# Designing an antibody Fv against the copper chaperone PCu(A)C

The target is the copper chaperone PCu(A)C from Neokomagataea, or possibly one domain of it. The binding site consists mostly of strands and loops, with a small helical part.

Target sequence: MTIAKAEPVAQNSAHIVVSNGTLLPLPLSSSRAAGFFSLTNNDATDHLLKGITSPLCASIMAHHTKQEQTVATNDLFTHLALQHNATMVFPRDGYHLVCLGLHRSLQSGDKVPFTFLFLDSPDVTVNFTVVR

Starting heavy and light variable domains: VH: EVQLQQSGAELVKPGASVKLSCTASGFIFTSYLMHWVKQRPEQGLEWIGRIMVRFGHARYDPKFQGKATITADTSSNSAYLQVSSLTSEDTAVYYCARQFISRTELDYWGQGTSVTVSS VL: DIQMTQTTSSLSASLGDRVTISCRASQDINSLLNWYQQKPDGTVKLLIYYTSYLASGVPSRFSGSGSGTDYSLTISNLEQEDVATYFCQQSFALPLTFGGGTKLEIK

Computed backbone of the complex, before any changes:
């Protein structure tokens, strides 16, 4: 008998999992928030992330807390190779996403959907939870 | 101003192929996904697929895999839909529509192209 | 595939009326639901995205609501220009799917 734990629900596939999605509104701007998350590739093959979308962001970009924006930073979420059987973490103190041009005020506990677009794998949609 | 100008109506014979175009102006074409949607008179709207213009990467509804081919040409700011092995079921109006690369909605649609497949 | 159902295929109302058009998804779509207007000449425009957000330039007499599997579009104070067919569309999963449409006429 297999005991199943609750897992993050992924759109169309259990092979690529987005977990621990959190969204932190930035204190200097009512229209920006930082997003933190983990990507897990449970497949035996690598997958290429080609984009991230949300209905509540006018645009989405990558940022690194301690590094200046470079071409590699700007292209992170459109050129990311997610290695097979690996987890990549996008934390507050490293590379993470920035949601620009929010269309509403966010409150702690609000859910904001983000969709991760892959070259050769189904799209994955998860809710990020707003935190303080 | 934003425009998506689609090619003119087509009258084609069964078994042939047709290639429809959708030419963009007034926005940065490479910042968008381009979608194609089919509308038959007695059927609603059917999503055919999309292309990420910047990368040339297309995704399709499985029902159109092998039937439809979506391409984009950044030098002419145009997206294309080719439909092969035409039958009467391909008689429809075909729309192109755009999606900003970080958004989820189809915020602007072309005027549609009528395709009629007749003997 | 996620099936989108608009049970009312056509609807007739008077100028100034308030109408509600329903849309049901075959599974929870996380409010990733858009509404489009198709005029009689075939022109298609986005009205509402993410259940309740008005697209740019859309009059405030249009509103959307819902969650989970059940969604609706409300048009208050109907005007002649609102003669159209209204489609819901989910963007939760590929393939993108549309409701069958609700044709609105003004008598």
């Amino acid at each position: 008998m297999t005991i199943a734990k609750a897992e993050p629900v992924a759109q169309n596939s259990a092979h690529i999992v987005v977990s621990n999605g959190t969204l932190l509104p930035l204190p200097l701007s009512s229209s920006r928030a930082a997003g933190f998350f983990s990507l897990t590739n449970n497949d035996a093959t690598d997958h290429l992330l080609k984009g991230i979308t949300s209905p509540l962001c006018a645009s989405i970009m990558a940022h690194h807390t301690k590094q200046e924006q470079t071409v590699a930073t700007n292209d992170l979420f459109t050129h990311l190779a997610l290695q097979h059987n690996a987890t990549m973490v996008f934390p507050r103190d490293g590379y993470h996403l920035v949601c620009l041009g929010l269309h509403r005020s966010l409150q702690s506990g609000d859910k904001v959907p983000f969709t991760f677009l892959f070259l050769d794998s189904p799209d994955v949609t998860v809710n990020f939870t707003v935190v303080r | 101003e934003v425009q998506l100008q689609q090619s003119g109506a087509e009258l084609v014979k069964p078994g042939a192929s047709v290639k429809l175009s959708c030419t963009a102006s007034g926005f940065i074409f490479t910042s968008y996904l381009m979608h194609w949607v089919k509308q038959r008179p007695e059927q609603g709207l059917e999503w055919i697929g999309r292309i990420m213009v910047r990368f040339g990467h297309a995704r399709y509804d499985p029902k159109f895999q092998g039937k439809a081919t979506i391409t984009a040409d950044t030098s002419s700011n145009s997206a294309y839909l080719q439909v092969s092995s035409l039958t009467s079921e391909d008689t429809a109006v075909y729309y192109c529509a755009r999606q900003f690369i970080s958004r989820t909605e189809l915020d602007y649609w072309g005027q549609g192209t009528s395709v009629t497949v007749s003997s | 595939d996620i099936q989108m159902t608009q049970t009312t295929s056509s609807l007739s109302a008077s100028l100034g009326d308030r109408v509600t058009i329903s849309c049901r998804a075959s599974q929870d779509i996380n409010s990733l639901l858009n509404w489009y207007q198709q005029k009689p000449d075939g022109t298609v425009k986005l009205l509402i995205y993410y259940t309740s957000y008005l697209a740019s330039g859309v009059p405030s007499r249009f509103s959307g609501s819902g969650s989970g599997t059940d969604y609706s579009l409300t048009i208050s104070n109907l005007e002649q220009e609102d003669v159209a067919t209204y489609f819901c569309q989910q963007s939760f999963a590929l393939p993108l799917t549309f409701g069958g449409g609700t044709k609105l006429e003004i008598k």

Numbering is sequential along each chain and follows no antibody scheme. All structures and binding outcomes here are computed estimates, presumably reasonable but never measured. Each round mutates the incumbent, the best design so far.

## Round 1

If we make heavy R50Y/light L94D, do we lose affinity? Yes, predicted affinity falls sharply, and the starting design stays the incumbent.

Both positions meet target Asp123: heavy Arg50 forms a salt bridge, and light Leu94 rests against it. The variant cannot be placed reliably, but removing a positive charge and adding a negative one beside an aspartate plausibly turns attraction into repulsion.

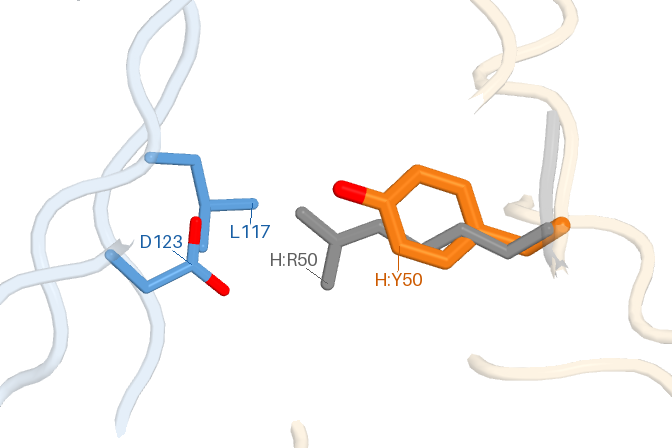
Heavy R50Y is overlaid on the incumbent's pose, with the old side chain gray, the new one orange, and target Leu117 and Asp123 blue. Dashes in these pictures mark polar contacts in a single prediction; some don't hold up in repeat predictions, and the text doesn't count them.

## Round 2

What is the binding consequence of heavy F55I/light Y50S? Predicted binding is greatly reduced, so neither mutation is kept.

Heavy Phe55 lies against target Lys50, Thr78 and His79, while light Tyr50 covers target Pro55, Leu56 and Pro113. No dependable complex emerges for the variant. Aromatic rings offer broad faces to prolines and lysine's carbon chain, which smaller side chains may fail to match.

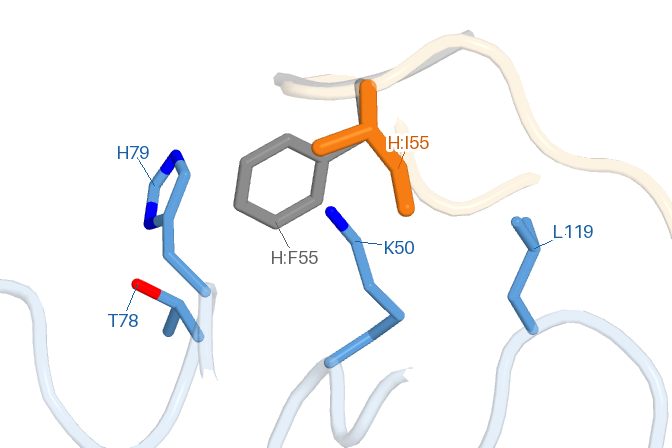
Heavy F55I is overlaid on the incumbent's pose beside target Lys50, Thr78, His79 and Leu119.

## Round 3

Would heavy F100Y/I101V compromise the binder's hold on the target? Unlikely; the hold is predicted to tighten, and this variant becomes the incumbent.

Heavy Tyr100 sits against target Ser59 as phenylalanine does, and heavy Val101, like isoleucine, only grazes target Ile52 and Thr53. Elsewhere, heavy Ser102 gains a hydrogen bond to the backbone of target Ile60, while light Tyr53 loses its packing against target His103. The mutated residues' own contacts do not explain the gain, though together they may seat CDR-H3 better.

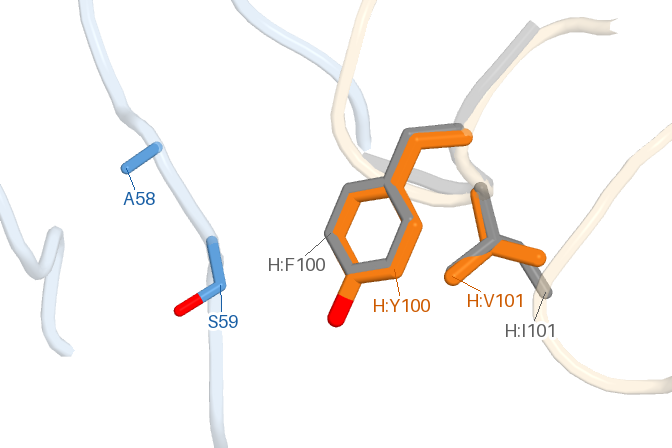
Heavy F100Y/I101V appears with target Ala58 and Ser59.

## Round 4

For heavy R59E/light F92S, in which direction does binding change, if any? Steeply downward in the prediction, so the incumbent stands.

Heavy Arg59 pairs with target Asp123 and hydrogen-bonds to the backbone of target Phe118 and Ser121. Light Phe92 meets target Thr125 through packing and a hydrogen bond from its own backbone. The variant's placement is uncertain, but glutamate probably repels the aspartate, and serine offers little packing surface.

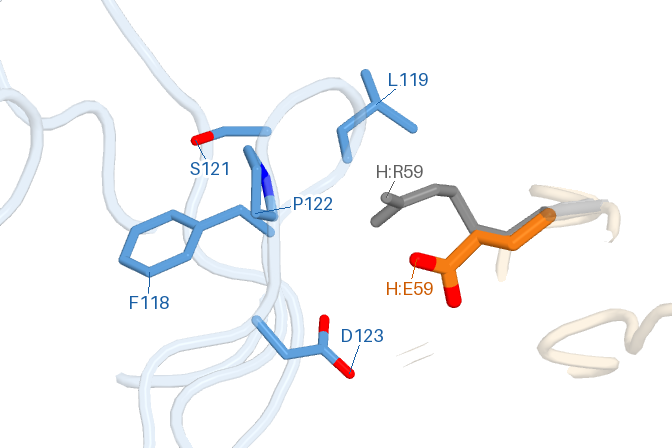
Heavy R59E is overlaid on the incumbent's pose near target Phe118, Ser121 and Asp123.

## Round 5

Does heavy R50H/Y100K damage the interface? Yes, binding is expected to suffer badly, and the pair is dropped.

The incumbent has heavy Arg50 bridging to target Asp123 and heavy Tyr100 against target Ser59; the variant finds no convincing fit. Histidine, shorter and mostly neutral, is unlikely to preserve the salt bridge, while lysine lacks a flat ring. Either could be responsible.

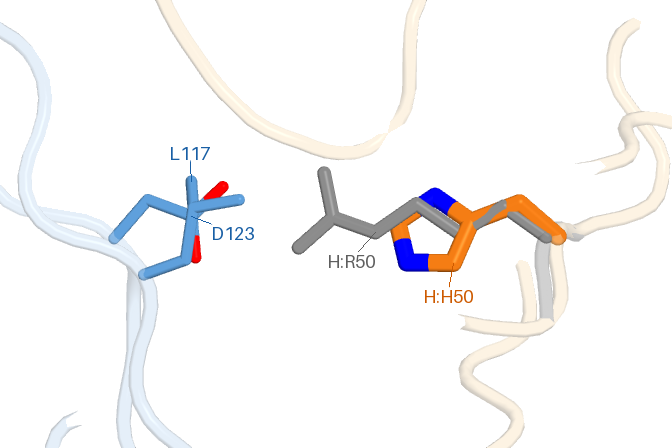
Heavy R50H is overlaid on the incumbent's pose beside target Leu117 and Asp123.

## Round 6

How does binding shift, if at all, with heavy F55Y/Y100R? Modelled binding shifts far downward, leaving the incumbent in place.

Heavy Tyr55 still leans on target Lys50, but trades phenylalanine's packing on target Thr78 and His79 for a hydrogen bond to the Thr78 backbone. Heavy Arg100 loses target Ser59 and finds no lasting partner.

Other contacts move too. Heavy Arg54 loses its salt bridge to target Asp75, heavy Arg103 loses its bond to the target Cys57 backbone, and heavy Ser102 switches backbone partners from target Ile60 to Ala58. The pair seems to unsettle both CDR-H2 and CDR-H3.

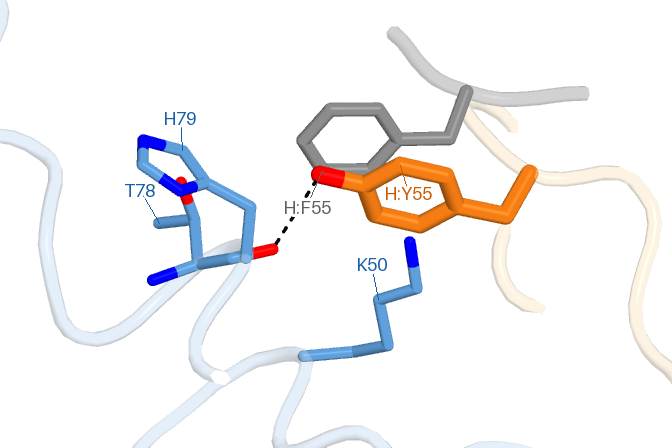
Heavy F55Y appears with target Lys50, Thr78 and His79.

## Round 7

If we make light L32V/Y49R, do we lose affinity? Yes, computed affinity drops a long way, and the incumbent remains.

Light Leu32 nestles against target Pro55 and Pro113, and light Tyr49, a framework residue, hydrogen-bonds to target His103. The variant has no trustworthy binding geometry. Valine may be too short to reach the prolines, and arginine may fit poorly beside the histidine.

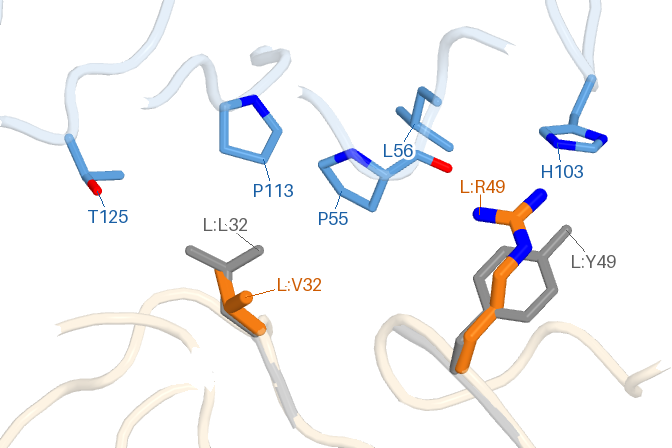
Light L32V/Y49R is overlaid on the incumbent's pose near target Pro55, His103 and Pro113.

## Round 8

What does heavy S102L/R103Y mean for binding? Much weaker binding is predicted, so both mutations are discarded.

Heavy Ser102 bonds backbone to backbone with target Ser54, tucks against target Ser59 and Ile60, and hydrogen-bonds to the Ile60 backbone. Heavy Arg103 hydrogen-bonds to target His103 and the backbone of target Pro55 and Cys57, while lying along Pro55 and Ala58. The variant cannot be positioned with confidence. Leucine may crowd a tight polar spot, and tyrosine probably cannot replace arginine's spread of hydrogen-bond donors.

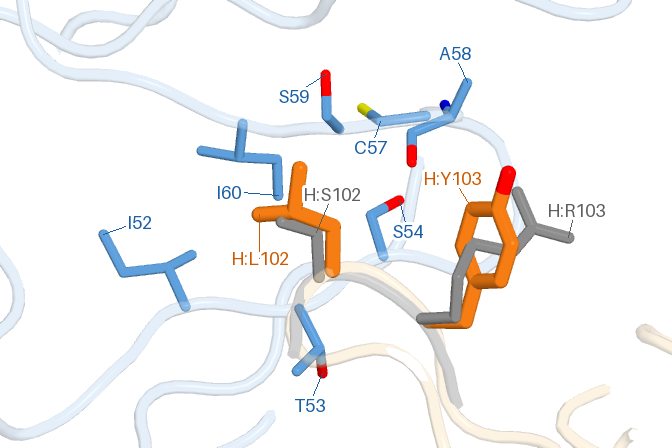
Heavy S102L/R103Y is overlaid on the incumbent's pose near target Ser54, Cys57, Ala58, Ser59 and Ile60.

## Round 9

Would heavy F55D/light Y50S compromise the hold on the target? Yes, it is expected to loosen severely, and the incumbent is retained.

The rings facing target Lys50, Thr78 and His79 on one side and target Pro55, Leu56 and Pro113 on the other are removed, and no reliable arrangement results. Aspartate could in principle pair with that lysine, but any such attraction apparently fails to offset the lost packing.

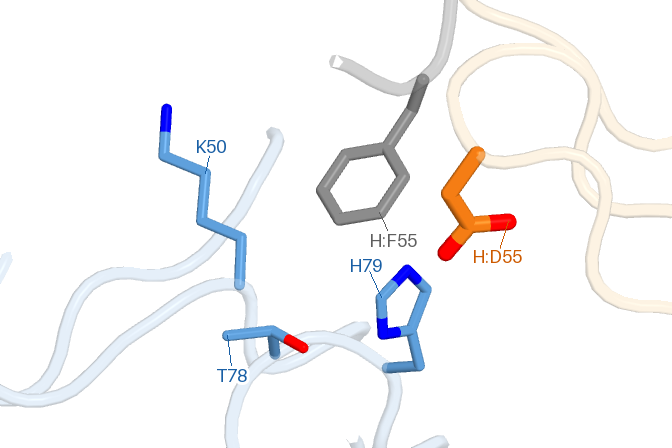
Heavy F55D appears with target Lys50, Thr78 and His79.

## Round 10

Which way, if either, does binding move with heavy F55I/light Y53S? Downward: predicted binding deteriorates greatly, so the incumbent continues.

Heavy Phe55 again gives up the ring that meets target Lys50, Thr78 and His79. Light Tyr53 contacts target Leu56 and Arg104 and hydrogen-bonds to the latter, a reach serine probably lacks. The new contacts are uncertain, and since heavy F55I is paired here as in round 2, its own cost is unknown.

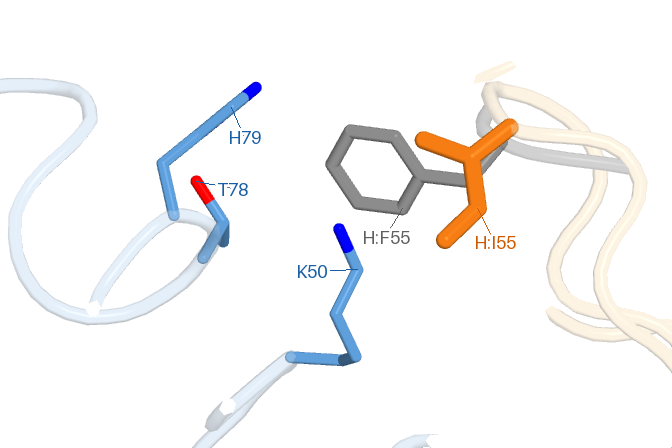
Heavy F55I is overlaid on the incumbent's pose beside target Lys50, Thr78 and His79.

## Round 11

Does heavy T104L/light L32R harm the interface? Yes, modelled binding suffers heavily, and neither mutation goes forward.

Heavy Thr104 touches target Ser54 and Pro55, and light Leu32 touches target Pro55 and Pro113. The variant settles into no clear pose. Larger side chains may overfill the space around these prolines, and arginine would bring a charge to a nonpolar patch.

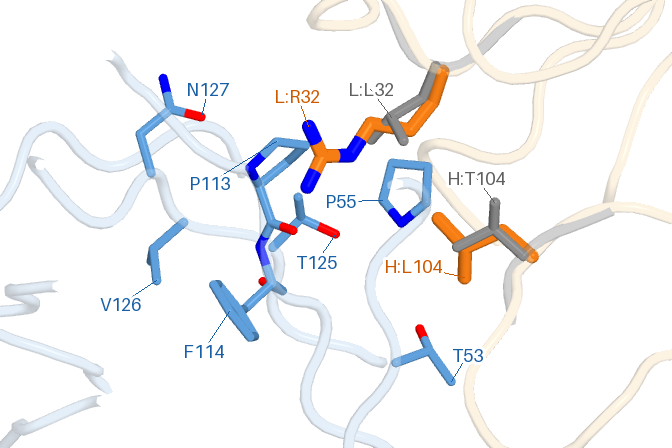
Heavy T104L/light L32R is overlaid on the incumbent's pose near target Thr53, Pro55, Pro113 and Thr125.

## Round 12

How, if at all, does heavy R103A/light F92L shift binding? The prediction shifts it sharply downward, and the incumbent holds.

Alanine cannot supply the side-chain hydrogen bonds that heavy Arg103 can offer around target Pro55, Cys57 and His103. Leucine stays hydrophobic where light Phe92 meets target Thr125. Losing arginine looks the harsher change, although the variant yields no dependable structure and this round cannot separate the two.

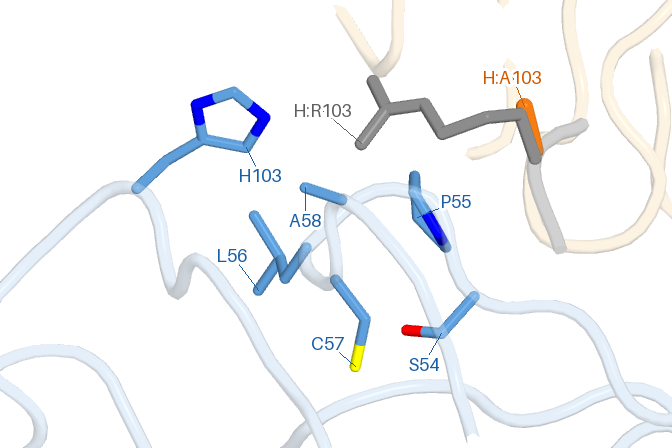
Heavy R103A is overlaid on the incumbent's pose near target Pro55, Cys57, Ala58 and His103.

## Round 13

If we make heavy R103T/light L94P, do we lose affinity? Yes, a large loss is predicted, so the incumbent is unchanged.

How this variant would sit is unclear. Threonine is polar but probably too short to reach the backbone of target Pro55 and Cys57 as heavy Arg103 does. Proline replaces light Leu94, which rests on target Asp123, and may also reshape CDR-L3.

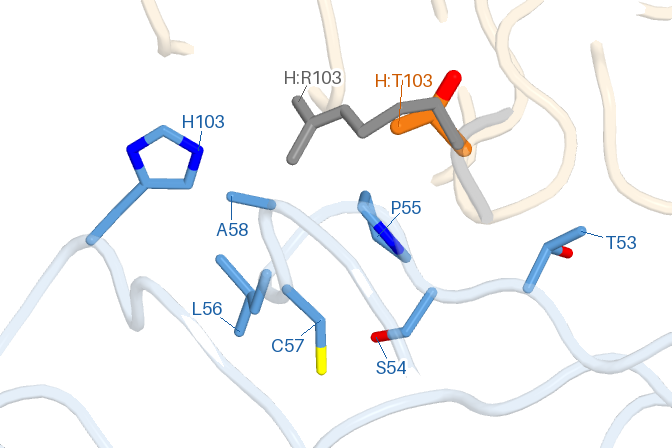
Heavy R103T is overlaid on the incumbent's pose beside target Pro55, Cys57, Ala58 and His103.

## Round 14

What is the consequence of heavy Y100S/R103A for binding? Computed binding is strongly reduced, and the variant is set aside.

Both mutations shrink CDR-H3 side chains, removing the ring against target Ser59 and the arginine that grips target Pro55, Cys57 and His103. No credible complex is found, perhaps because too little remains to anchor the loop.

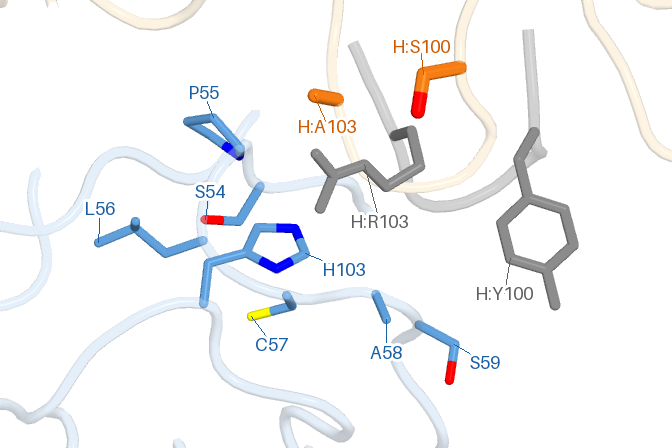
Heavy Y100S/R103A appears with target Pro55, Cys57, Ala58, Ser59 and His103.

## Round 15

Would light F92L/L94T compromise the binder's hold? Unlikely; a tighter hold is predicted, and the variant becomes the incumbent.

Light Leu92 keeps phenylalanine's packing against target Thr125 but loses the backbone hydrogen bond. Light Thr94 only brushes target Asp123, on which leucine rests. These contacts do not explain the gain, though taking a greasy side chain away from a charged aspartate may help.

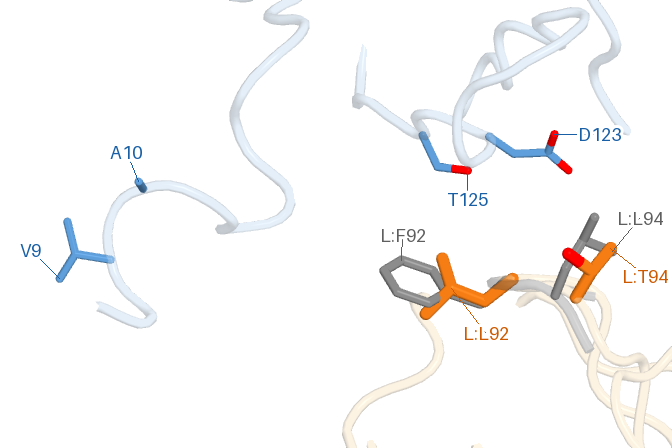
Light F92L/L94T appears with target Val9, Ala10, Asp123 and Thr125.

## The final design

The best design carries heavy F100Y/I101V and light F92L/L94T. It is predicted to bind far better than the start, with a confidently modelled interface.

Final sequences: VH: EVQLQQSGAELVKPGASVKLSCTASGFIFTSYLMHWVKQRPEQGLEWIGRIMVRFGHARYDPKFQGKATITADTSSNSAYLQVSSLTSEDTAVYYCARQYVSRTELDYWGQGTSVTVSS VL: DIQMTQTTSSLSASLGDRVTISCRASQDINSLLNWYQQKPDGTVKLLIYYTSYLASGVPSRFSGSGSGTDYSLTISNLEQEDVATYFCQQSLATPLTFGGGTKLEIK

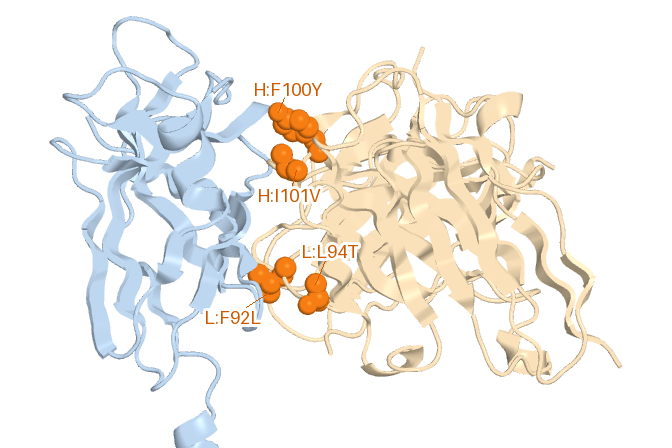
The whole final complex shows the target in pale blue and the binder in pale orange, with side chains that differ from the start as orange spheres.

## What this target wants from a binder

Every mutation is tested in a pair, so preferences at single positions are inferences. Along target Ser54 to Ile60, the predictions favor hydrogen bonds to the backbone from a small heavy Ser102 and a long heavy Arg103, with an aromatic ring at heavy 100. Light F92L appears in both a gain and a loss, which points toward heavy R103A as the problem in round 12.

Around target Pro55, Leu56 and Pro113, they favor nonpolar and aromatic cover from light Leu32, Tyr50 and Tyr53. Target Asp123 suits arginines at heavy 50 and 59, and target Lys50 and Thr78 suit heavy Phe55. Heavy Arg54, never mutated, pairs with target Asp75.

The predicted gains come from modest changes: tyrosine and valine at heavy 100 and 101, and leucine and threonine at light 92 and 94. The predictions argue against negative charge near target Asp123, trading interface rings for small polar or charged side chains, crowding the target's prolines, and replacing heavy Arg103.